The site on this RES domain-containing protein from Eubacteriales posed a problem of mixed chemistry. Much of it lay in loops, where aliphatic and aromatic side chains sat among acids, bases and exposed backbone. A binder had to cover the greasy parts while leaving the polar groups either a partner or access to water.

The target sequence was: MIGTNEAYLYHGSPVKTQVLKPNQAVDTAFKEGCQLAVYATSNKNMAICFALGCIPDDENYERTMMPEYGDKMVFKNCHPNYGGKGYLYCLDKNKFVHAMGSQWVCYEEVIPEEVIEINVDDYLDLCIIERE

The starting minibinder, of 92 residues, was: MEVERVAENRGKRIVLFRLKVEPNLSALVAGESGQAYYYETKSGKKAKLTVELYQRDDGIYAFVKITFDDEDVSDEEVDEILQDFIDFIEGR

This is the structural model for those sequences.
Amino acid sequence: MIGTNEAYLYHGSPVKTQVLKPNQAVDTAFKEGCQLAVYATSNKNMAICFALGCIPDDENYERTMMPEYGDKMVFKNCHPNYGGKGYLYCLDKNKFVHAMGSQWVCYEEVIPEEVIEINVDDYLDLCIIERE
Amino acid sequence: MEVERVAENRGKRIVLFRLKVEPNLSALVAGESGQAYYYETKSGKKAKLTVELYQRDDGIYAFVKITFDDEDVSDEEVDEILQDFIDFIEGR
């Protein structure tokens, strides 16, 4: 049971880690519209989608969220990490600034308040698999 | 680090690698933003690099897709971008 905590934001990742770090692509991070940040969402299902991993079938793979399908991830020429684990990180909302919609950012390292391990196979109803 | 070129299109405008990475390379933690990295070769060719992660019992794997704006990309140009990314995630 993943409890509801209005003081939490969520970050989903297929990788287990102790500390969430901003992306360090420094040469282009702020000049070209790329943000060097830890990203979090108030939308738990969205975060879970990002925790499912992505394994390409070929170089033409694409993983994207489509608003017309709700909070689901579309896997085109790729698939989630079947049989694997993902991680839902519960984060202190006070460390973040609101960016847009459900998206929040923090420009420093974040130590999660809680880490919830999920089984990818339990959330396949959030996945839409497409082949070309 | 283990590196495998797993797919490419004609002319190498799109090249896909699989990397087996050390577990402590937290710079690879994917976010909800659909993270992309942008690089330029010494020859002036621009590339977009995107990363997809998954974890198994034996390690963390990264699929790295390099997409160039230009056609007819050389192996040296591809390797240059990949090496810049590897240096970045290893903290160099």
């Amino acid at each position: 049971m993943i409890g509801t905590n209005e003081a939490y934001l969520y970050h989903g990742s297929p990788v287990k880690t102790q500390v969430l770090k901003p992306n360090q692509a420094v040469d282009t991070a702020f000049k070209e519209g790329c943000q060097l940040a830890v990203y979090a969402t108030s939308n738990k299902n969205m975060a879970i989608c990002f925790a499912l991993g992505c394994i390409p079938d070929d170089e033409n793979y694409e993983r994207t969220m489509m608003p017309e399908y709700g909070d689901k991830m579309v896997f085109k020429n790729c698939h989630p990490n079947y049989g694997g684990k993902g991680y839902l990180y519960c984060l202190d909302k006070n460390k973040f600034v609101h960016a847009m919609g459900s998206q929040w950012v923090c420009y420093e390292e974040v130590i999660p308040e809680e880490v919830i391990e999920i089984n990818v196979d339990d959330y396949l109803d959030l996945c839409i698999i497409e082949r070309e | 680090m283990e590196v495998e070129r797993v797919a490419e299109n004609r002319g190498k405008r799109i090249v896909l690698f699989r990397l087996k990475v050390e577990p402590n390379l937290s710079a690879l933690v994917a976010g909800e933003s659909g993270q992309a990295y942008y690089y330029e070769t010494k020859s002036g060719k621009k590339a977009k690099l995107t990363v997809e992660l998954y974890q198994r019992d034996d390690g963390i794997y990264a699929f790295v897709k390099i997409t160039f704006d230009d056609e007819d990309v050389s192996d040296e140009e591809v390797d240059e971008i990949l090496q810049d990314f590897i240096d970045f995630i290893e903290g160099r």

All structures and outcomes described here were computed, not measured. Each trial modified the working design, meaning the best one so far, and was compared with it.

Owing to L16Q, E52N and F63N in trial 1, the predicted complex weakened greatly, and the starting design was kept. On the binder's strands, L16 had lain against target P56 and E59, F63 had covered target I55 and P56, and E52 had formed a salt bridge with target R63. The variant could not be placed reliably. Neutral amides probably replaced neither the nonpolar surface nor the charge, although their separate costs were unknown.

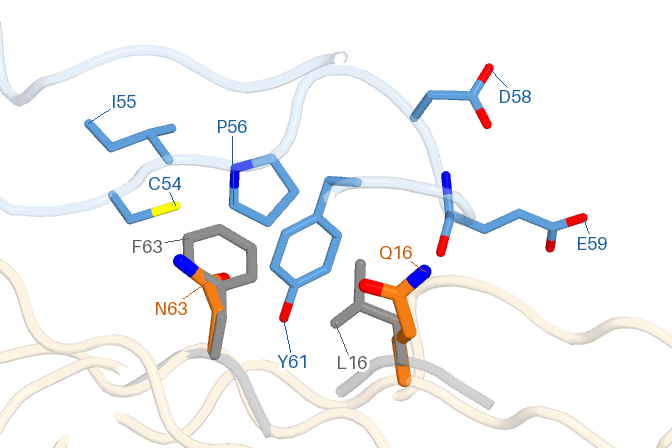
L16Q and F63N near target I55, P56 and E59, with old side chains gray, new ones orange and target residues blue. Each close-up shows one of several predicted models, with close polar atoms joined by dashes; the discussion ignores those that don't recur across predictions.

Against the target, the A27G variant of trial 2 was predicted to perform on par with the working design, and it was not adopted. Neither residue at this position in binder helix 1 made a lasting contact, so the methyl group seemed dispensable. Elsewhere, binder Y37 lost its contact with target A25.

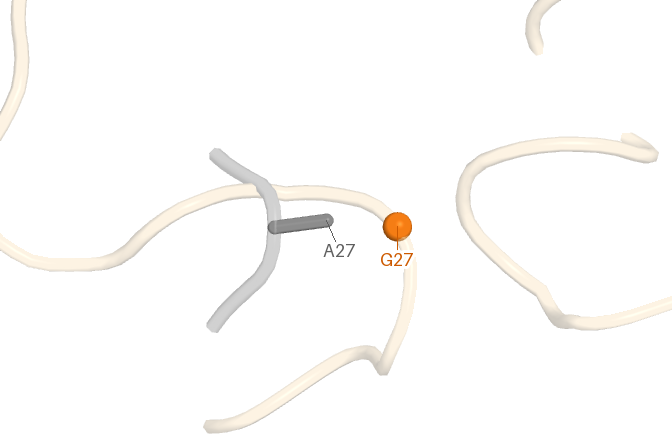
A27G, with the old binder laid onto the new pose and no target residue near enough to draw.

What L16Y, A30Q and F88H did in trial 3 was sharply reduce predicted binding, leaving no dependable model of the complex. The substitutions, all discarded, changed the leucine beside target P56, a helix 1 alanine whose backbone hydrogen-bonded to target H11, and a helix 2 phenylalanine resting on target Q24 and A25. Added bulk or polarity at any of them could have been responsible.

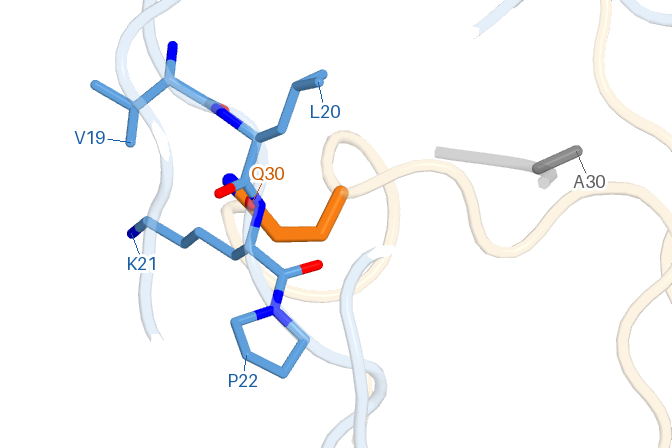
A30Q, with the variant laid onto the earlier pose near target V19, L20, K21 and P22.

With E52D in trial 4, the modelled complex stayed about as strong as before, and glutamate was retained. The shorter acid on binder strand 4 still met target C54 and Y61, kept the salt bridge to target R63 and added a hydrogen bond to Y61. Side-chain length apparently had some latitude when the charge was preserved.

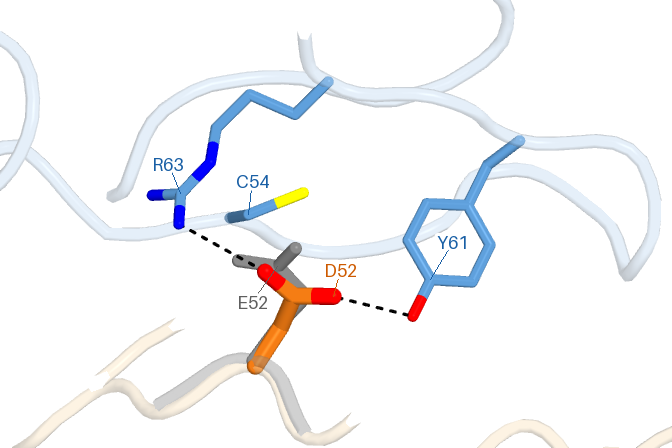
E52D beside target C54, Y61 and R63.

The N9D, I14K, A36K and F88Y variant of trial 5 performed better in prediction and became the working design. In a binder loop, N9 had only grazed target E59, whereas D9 lay against it and made a backbone hydrogen bond. On strand 2, K14 kept isoleucine's contact with target E59 and added a hydrogen bond to target N60. Binder K36 and Y88 scarcely reached the target. Polar contacts with the acidic loop, a plausible setting for lysine, may have explained the gain, but no substitution was isolated.

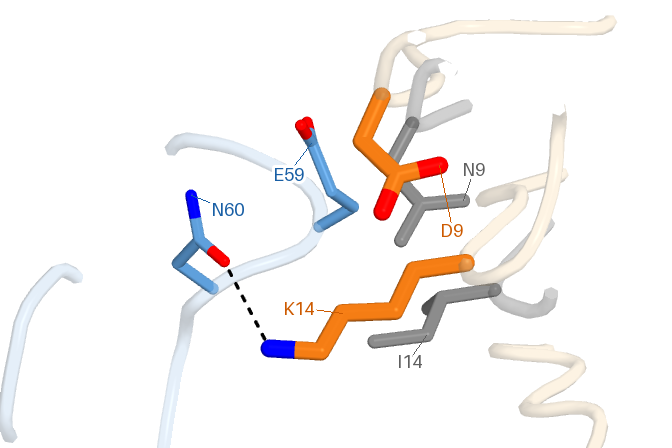
I14K and N9D beside target E59 and N60.

What Y54A, R56W and F63R did in trial 6 was cut predicted binding severely, and they were dropped. Binder Y54 and F63 had both leaned on target I55, while binder R56 had hydrogen-bonded to target N81. No trustworthy arrangement emerged afterwards. Removing one ring and exchanging the other for a charge plausibly stripped target I55 of its nonpolar cover.

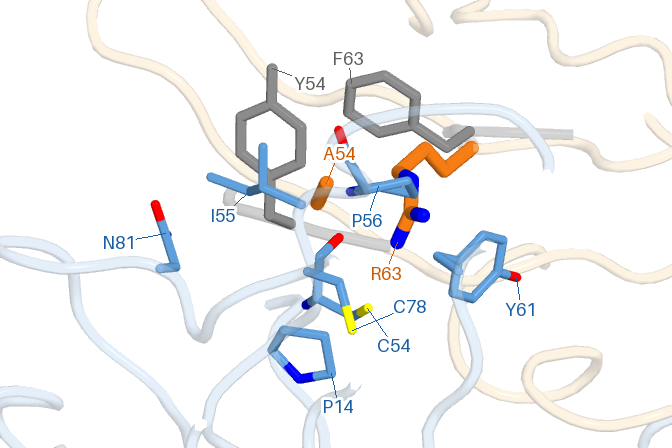
F63R and Y54A, with the variant laid onto the earlier pose near target I55, P56 and N81.

After Y37F in trial 7, the computed complex held about as well as before, so tyrosine stayed. On binder strand 3, Y37 had rested on target A25, while phenylalanine only skimmed target Q24 and A25. The hydroxyl appeared to contribute little in this design.

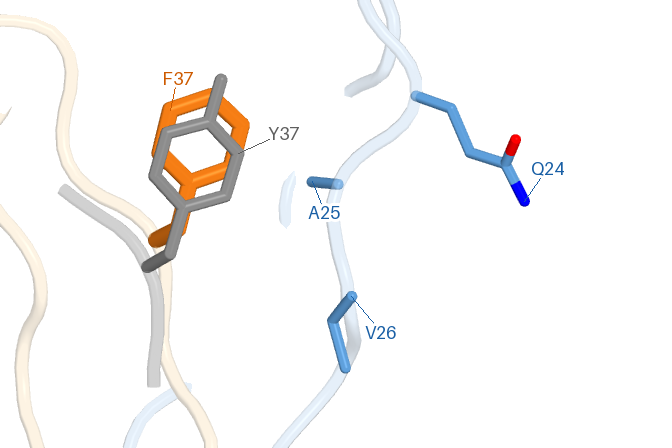
Y37F near target Q24, A25 and V26.

Against the target, the S26E, K36Y, E52W and Q55L variant of trial 8 was predicted to perform far worse than the working design, and it was set aside without a credible binding geometry. Binder S26 and K36 had been peripheral, but E52 had paired with target R63, and Q55 had hydrogen-bonded to the backbone of target K16. Hydrophobic replacements on strand 4 may have left those polar partners unsatisfied.

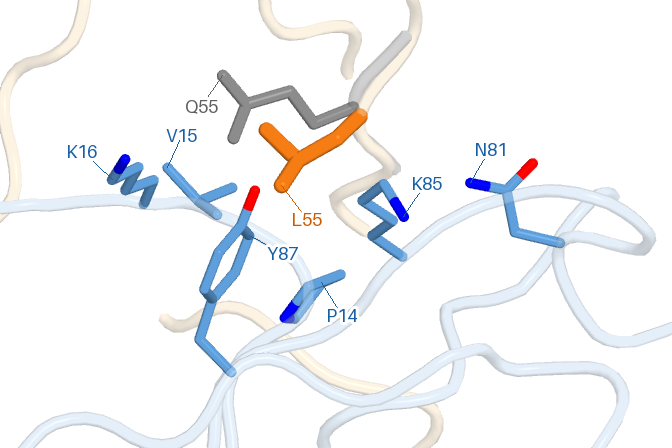
Q55L, with the variant laid onto the earlier pose near target V15, K16 and N81.

What L16K did alone, in trial 9, was greatly reduce predicted binding, so leucine remained. It had fitted against target P56, D58 and E59, whereas lysine found no stable contact, and binder A7 and D9 also lost hold of that loop. Nearby acids were thus no guarantee that a positive charge would help. The loop probably needed a compact nonpolar support under its proline and the carbon portions of its acids.

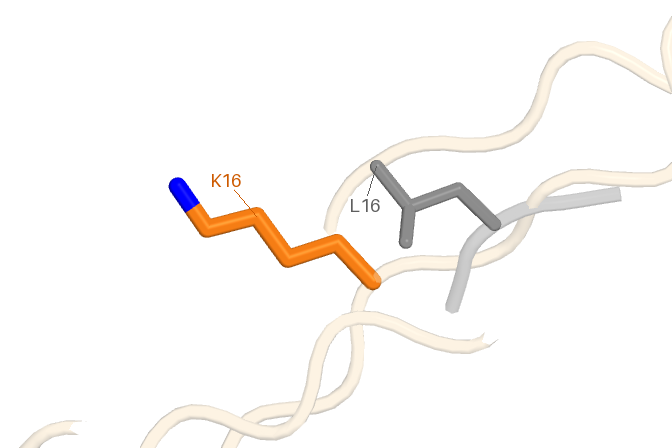
L16K, with the old binder laid onto the new pose and no target residue close enough to show.

Owing to A7Y, V29M, A30M and R56I in trial 10, the modelled complex weakened, and none was kept. Binder Y7 spread across target D57, D58 and E59, and M30 reached target T17. However, M29 gave up valine's contact with target V15, I56 lacked arginine's hydrogen bond to target N81, and binder D9 lost its backbone bond to target E59. The new contacts apparently failed to repay these losses.

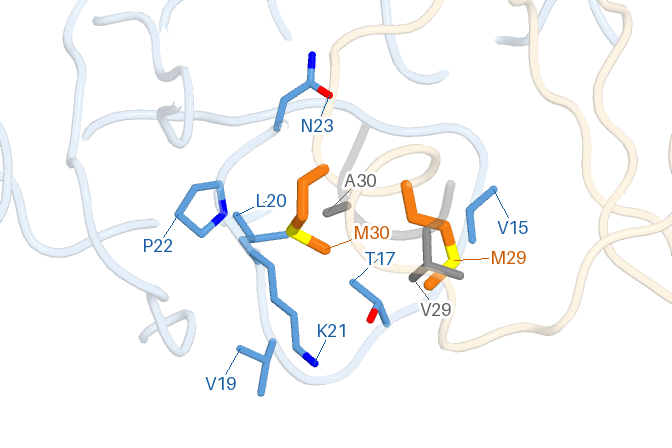
A30M and V29M near target V15, T17, V19 and K21.

The S26R, I60Y and F63M variant of trial 11 fared worse than the working design in prediction and was not carried forward. On binder strand 5, Y60 met target V15 as isoleucine had, but M63 touched only target P56, where phenylalanine had also covered I55. Binder R26 found no regular partner. The whole binder shifted as well, which made the loss hard to assign.

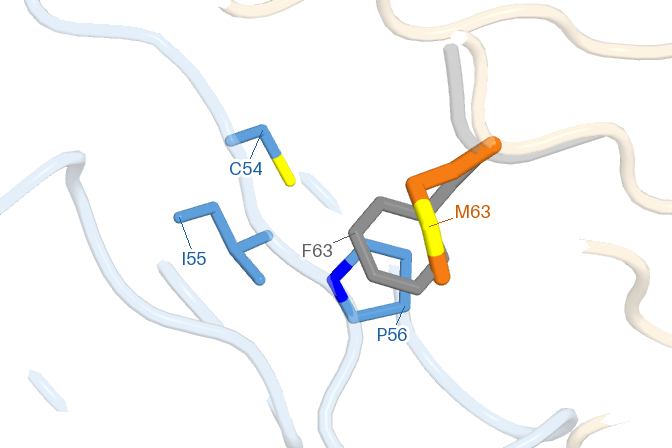
F63M beside target C54, I55 and P56.

What E52F did in trial 12 was lower predicted binding steeply, and it was rejected. The ring still lay against target C54, Y61 and R63, but it could make neither glutamate's hydrogen bond to Y61 nor its salt bridge to R63. Set beside the tolerated aspartate, this suggested that the position needed an acid, and that merely filling the space was insufficient.

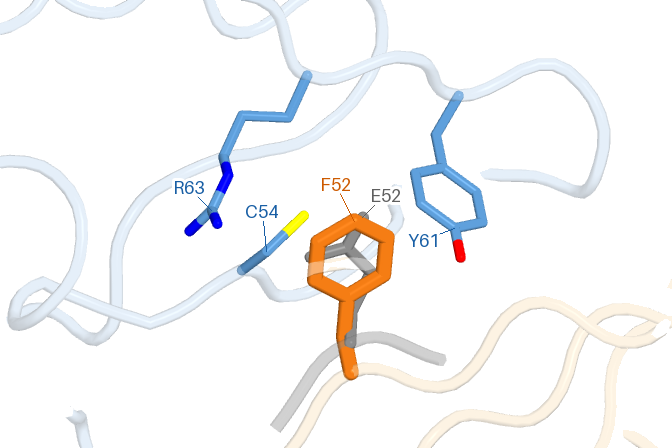
E52F beside target C54, Y61 and R63.

Owing to Y54I in trial 13, the predicted complex strengthened, and this became the working design. Isoleucine on binder strand 4 contacted target I55 and N81, just as tyrosine had. Binder Q55 and R56 lost hydrogen bonds to target N81, while binder Y39 gained contact with target V26 and Y88 bonded to the backbone of target Q24. The smaller, branched side chain may have let the binder settle differently, since its own contacts did not explain the gain.

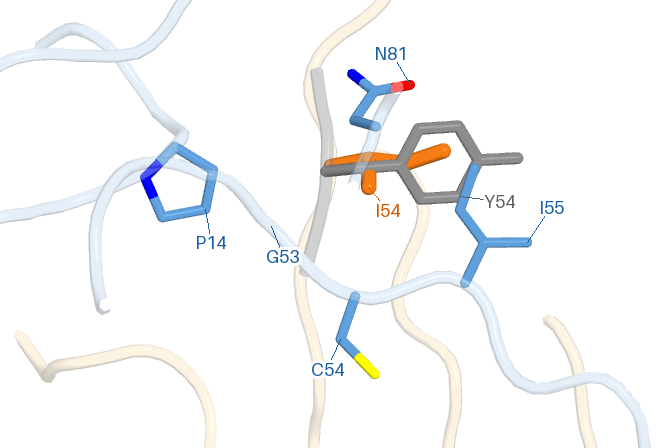
Y54I near target P14, C54, I55 and N81.

Against the target, the E52D variant of trial 14 was computed to be on par with the new working design, which kept its glutamate. Aspartate preserved both the hydrogen bond to target Y61 and the salt bridge to target R63, despite some rearranged packing elsewhere. Either acid again seemed adequate.

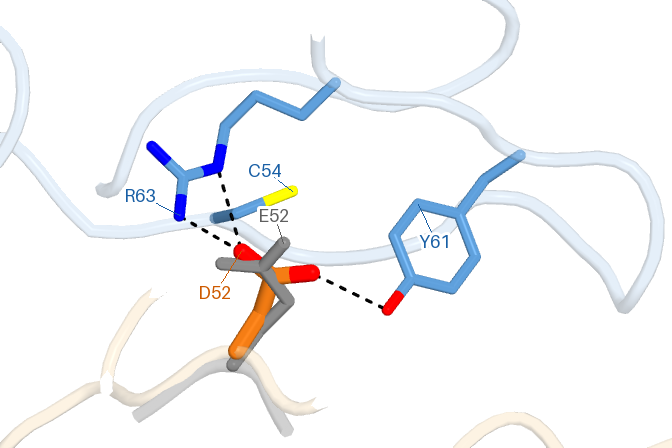
E52D with target C54, Y61 and R63 alongside.

What S26F, E32Q, K65R and Y88F did in trial 15, basically, was leave predicted binding as it was, and they were not adopted. Binder R65 added a hydrogen bond to the backbone of target E59. Meanwhile, F26 lost serine's bond to target K21, Q32 no longer rested on target H11 and F50, and F88 kept target V26 but lost the bonds to target N23 and Q24. Either those contacts mattered little or gains offset losses.

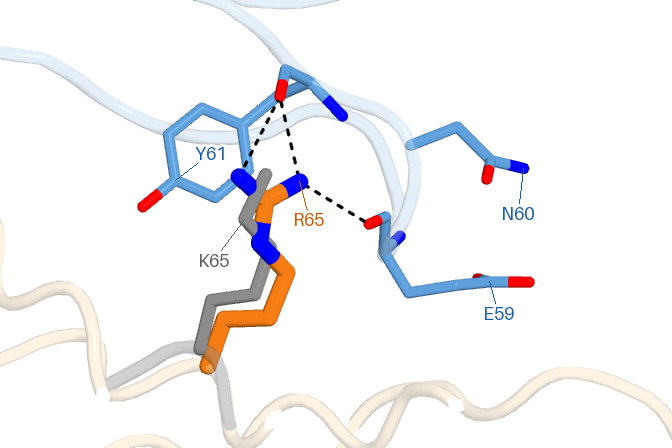
K65R beside target E59, N60 and Y61.

Owing to V29F, G31Q, F63E and K65I in trial 16, the computed complex weakened drastically, with no convincing placement, and the set was discarded. Binder V29 had sat against target V15 and T17, and G31 had brushed target H11, S13 and N23, so larger residues may have crowded helix 1. On strand 5, an acid replaced the ring over target I55 and P56, and isoleucine could not supply lysine's bond to the backbone of target Y61.

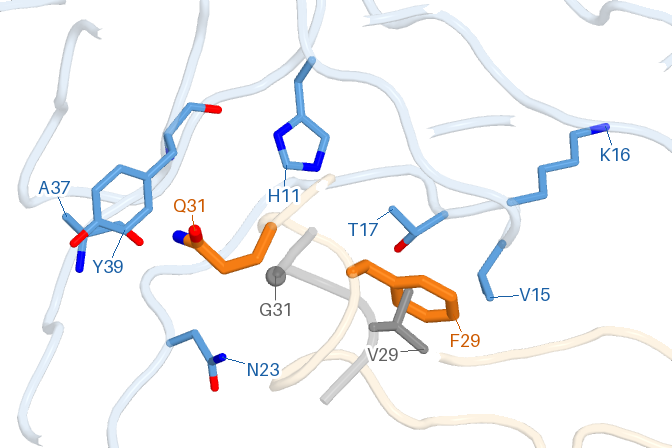
G31Q and V29F, with the variant laid onto the earlier pose near target H11, V15, T17 and N23.

The V29E, G34Y, Y38K and E52W variant of trial 17 was predicted to perform far worse than the working design and was dropped. The binder moved, with E29 losing target V15 and T17, K38 meeting target K31 and E32 instead of T28 and G33, and Y34 finding no firm contact. Binder W52 hydrogen-bonded to target Y61 and touched target R63 without a salt bridge. That fitted a need for an acid, although the other substitutions could have contributed.

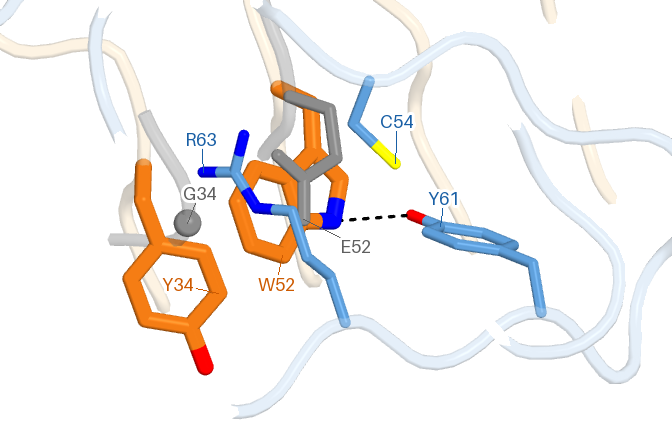
E52W and G34Y near target C54, Y61 and R63.

What S26A, E32A and K36S did in trial 18 was boost predicted binding, and all were kept. In binder helix 1, A26 gave up serine's hydrogen bond to target K21, and A32 gave up glutamate's contacts with target H11 and F50. Binder position 36 had no consistent contact before or after, while binder Y37 gained target Q24. These changes did not readily explain the improvement. Small, helix-favoring alanines may have helped the helix sit closer.

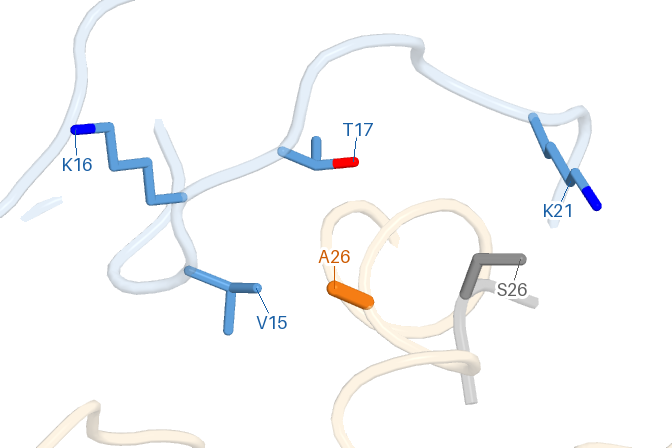
S26A near target V15, K16, T17 and K21.

That variant was the best overall, carrying N9D, I14K, S26A, E32A, A36S, Y54I and F88Y relative to the start. It was predicted to bind far better than the starting design, with a confidently modelled interface.

Its sequence was: MEVERVAEDRGKRKVLFRLKVEPNLAALVAGASGQSYYYETKSGKKAKLTVELIQRDDGIYAFVKITFDDEDVSDEEVDEILQDFIDYIEGR

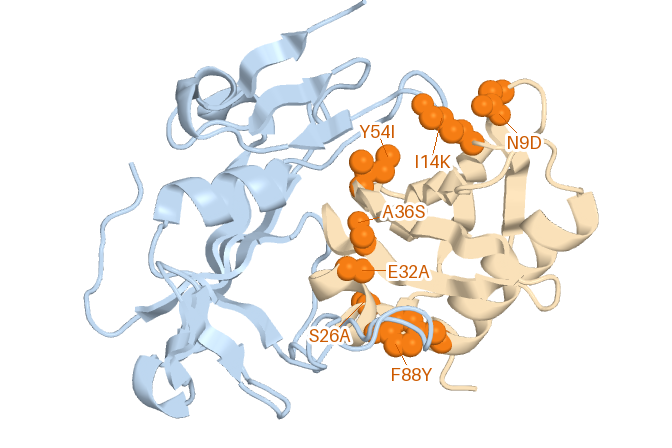
The whole final complex, with the target pale blue, the binder pale orange and side chains that differ from the start as orange spheres.

The predictions most clearly favored an acid at binder position 52, facing target R63 and Y61, and leucine at 16, against the target loop around P56. Isoleucine was preferred to tyrosine at 54, beside target I55. Binder F63 over target I55 and P56 also looked worth keeping, though it was only ever changed in combination. Binder D9 and K14 at target E59 and N60, and small residues at binder 26, 32 and 36, were likewise supported only in groups. Backbone hydrogen bonds from binder A27, L28, A30, Y38 and L53 helped carry the final interface, as did bonds from binder Q55 and K65 to the target's backbone. The models argued against lysine at binder 16, an aromatic ring in place of the acid at 52 and, less certainly, bulky replacements at 29 to 31 in helix 1.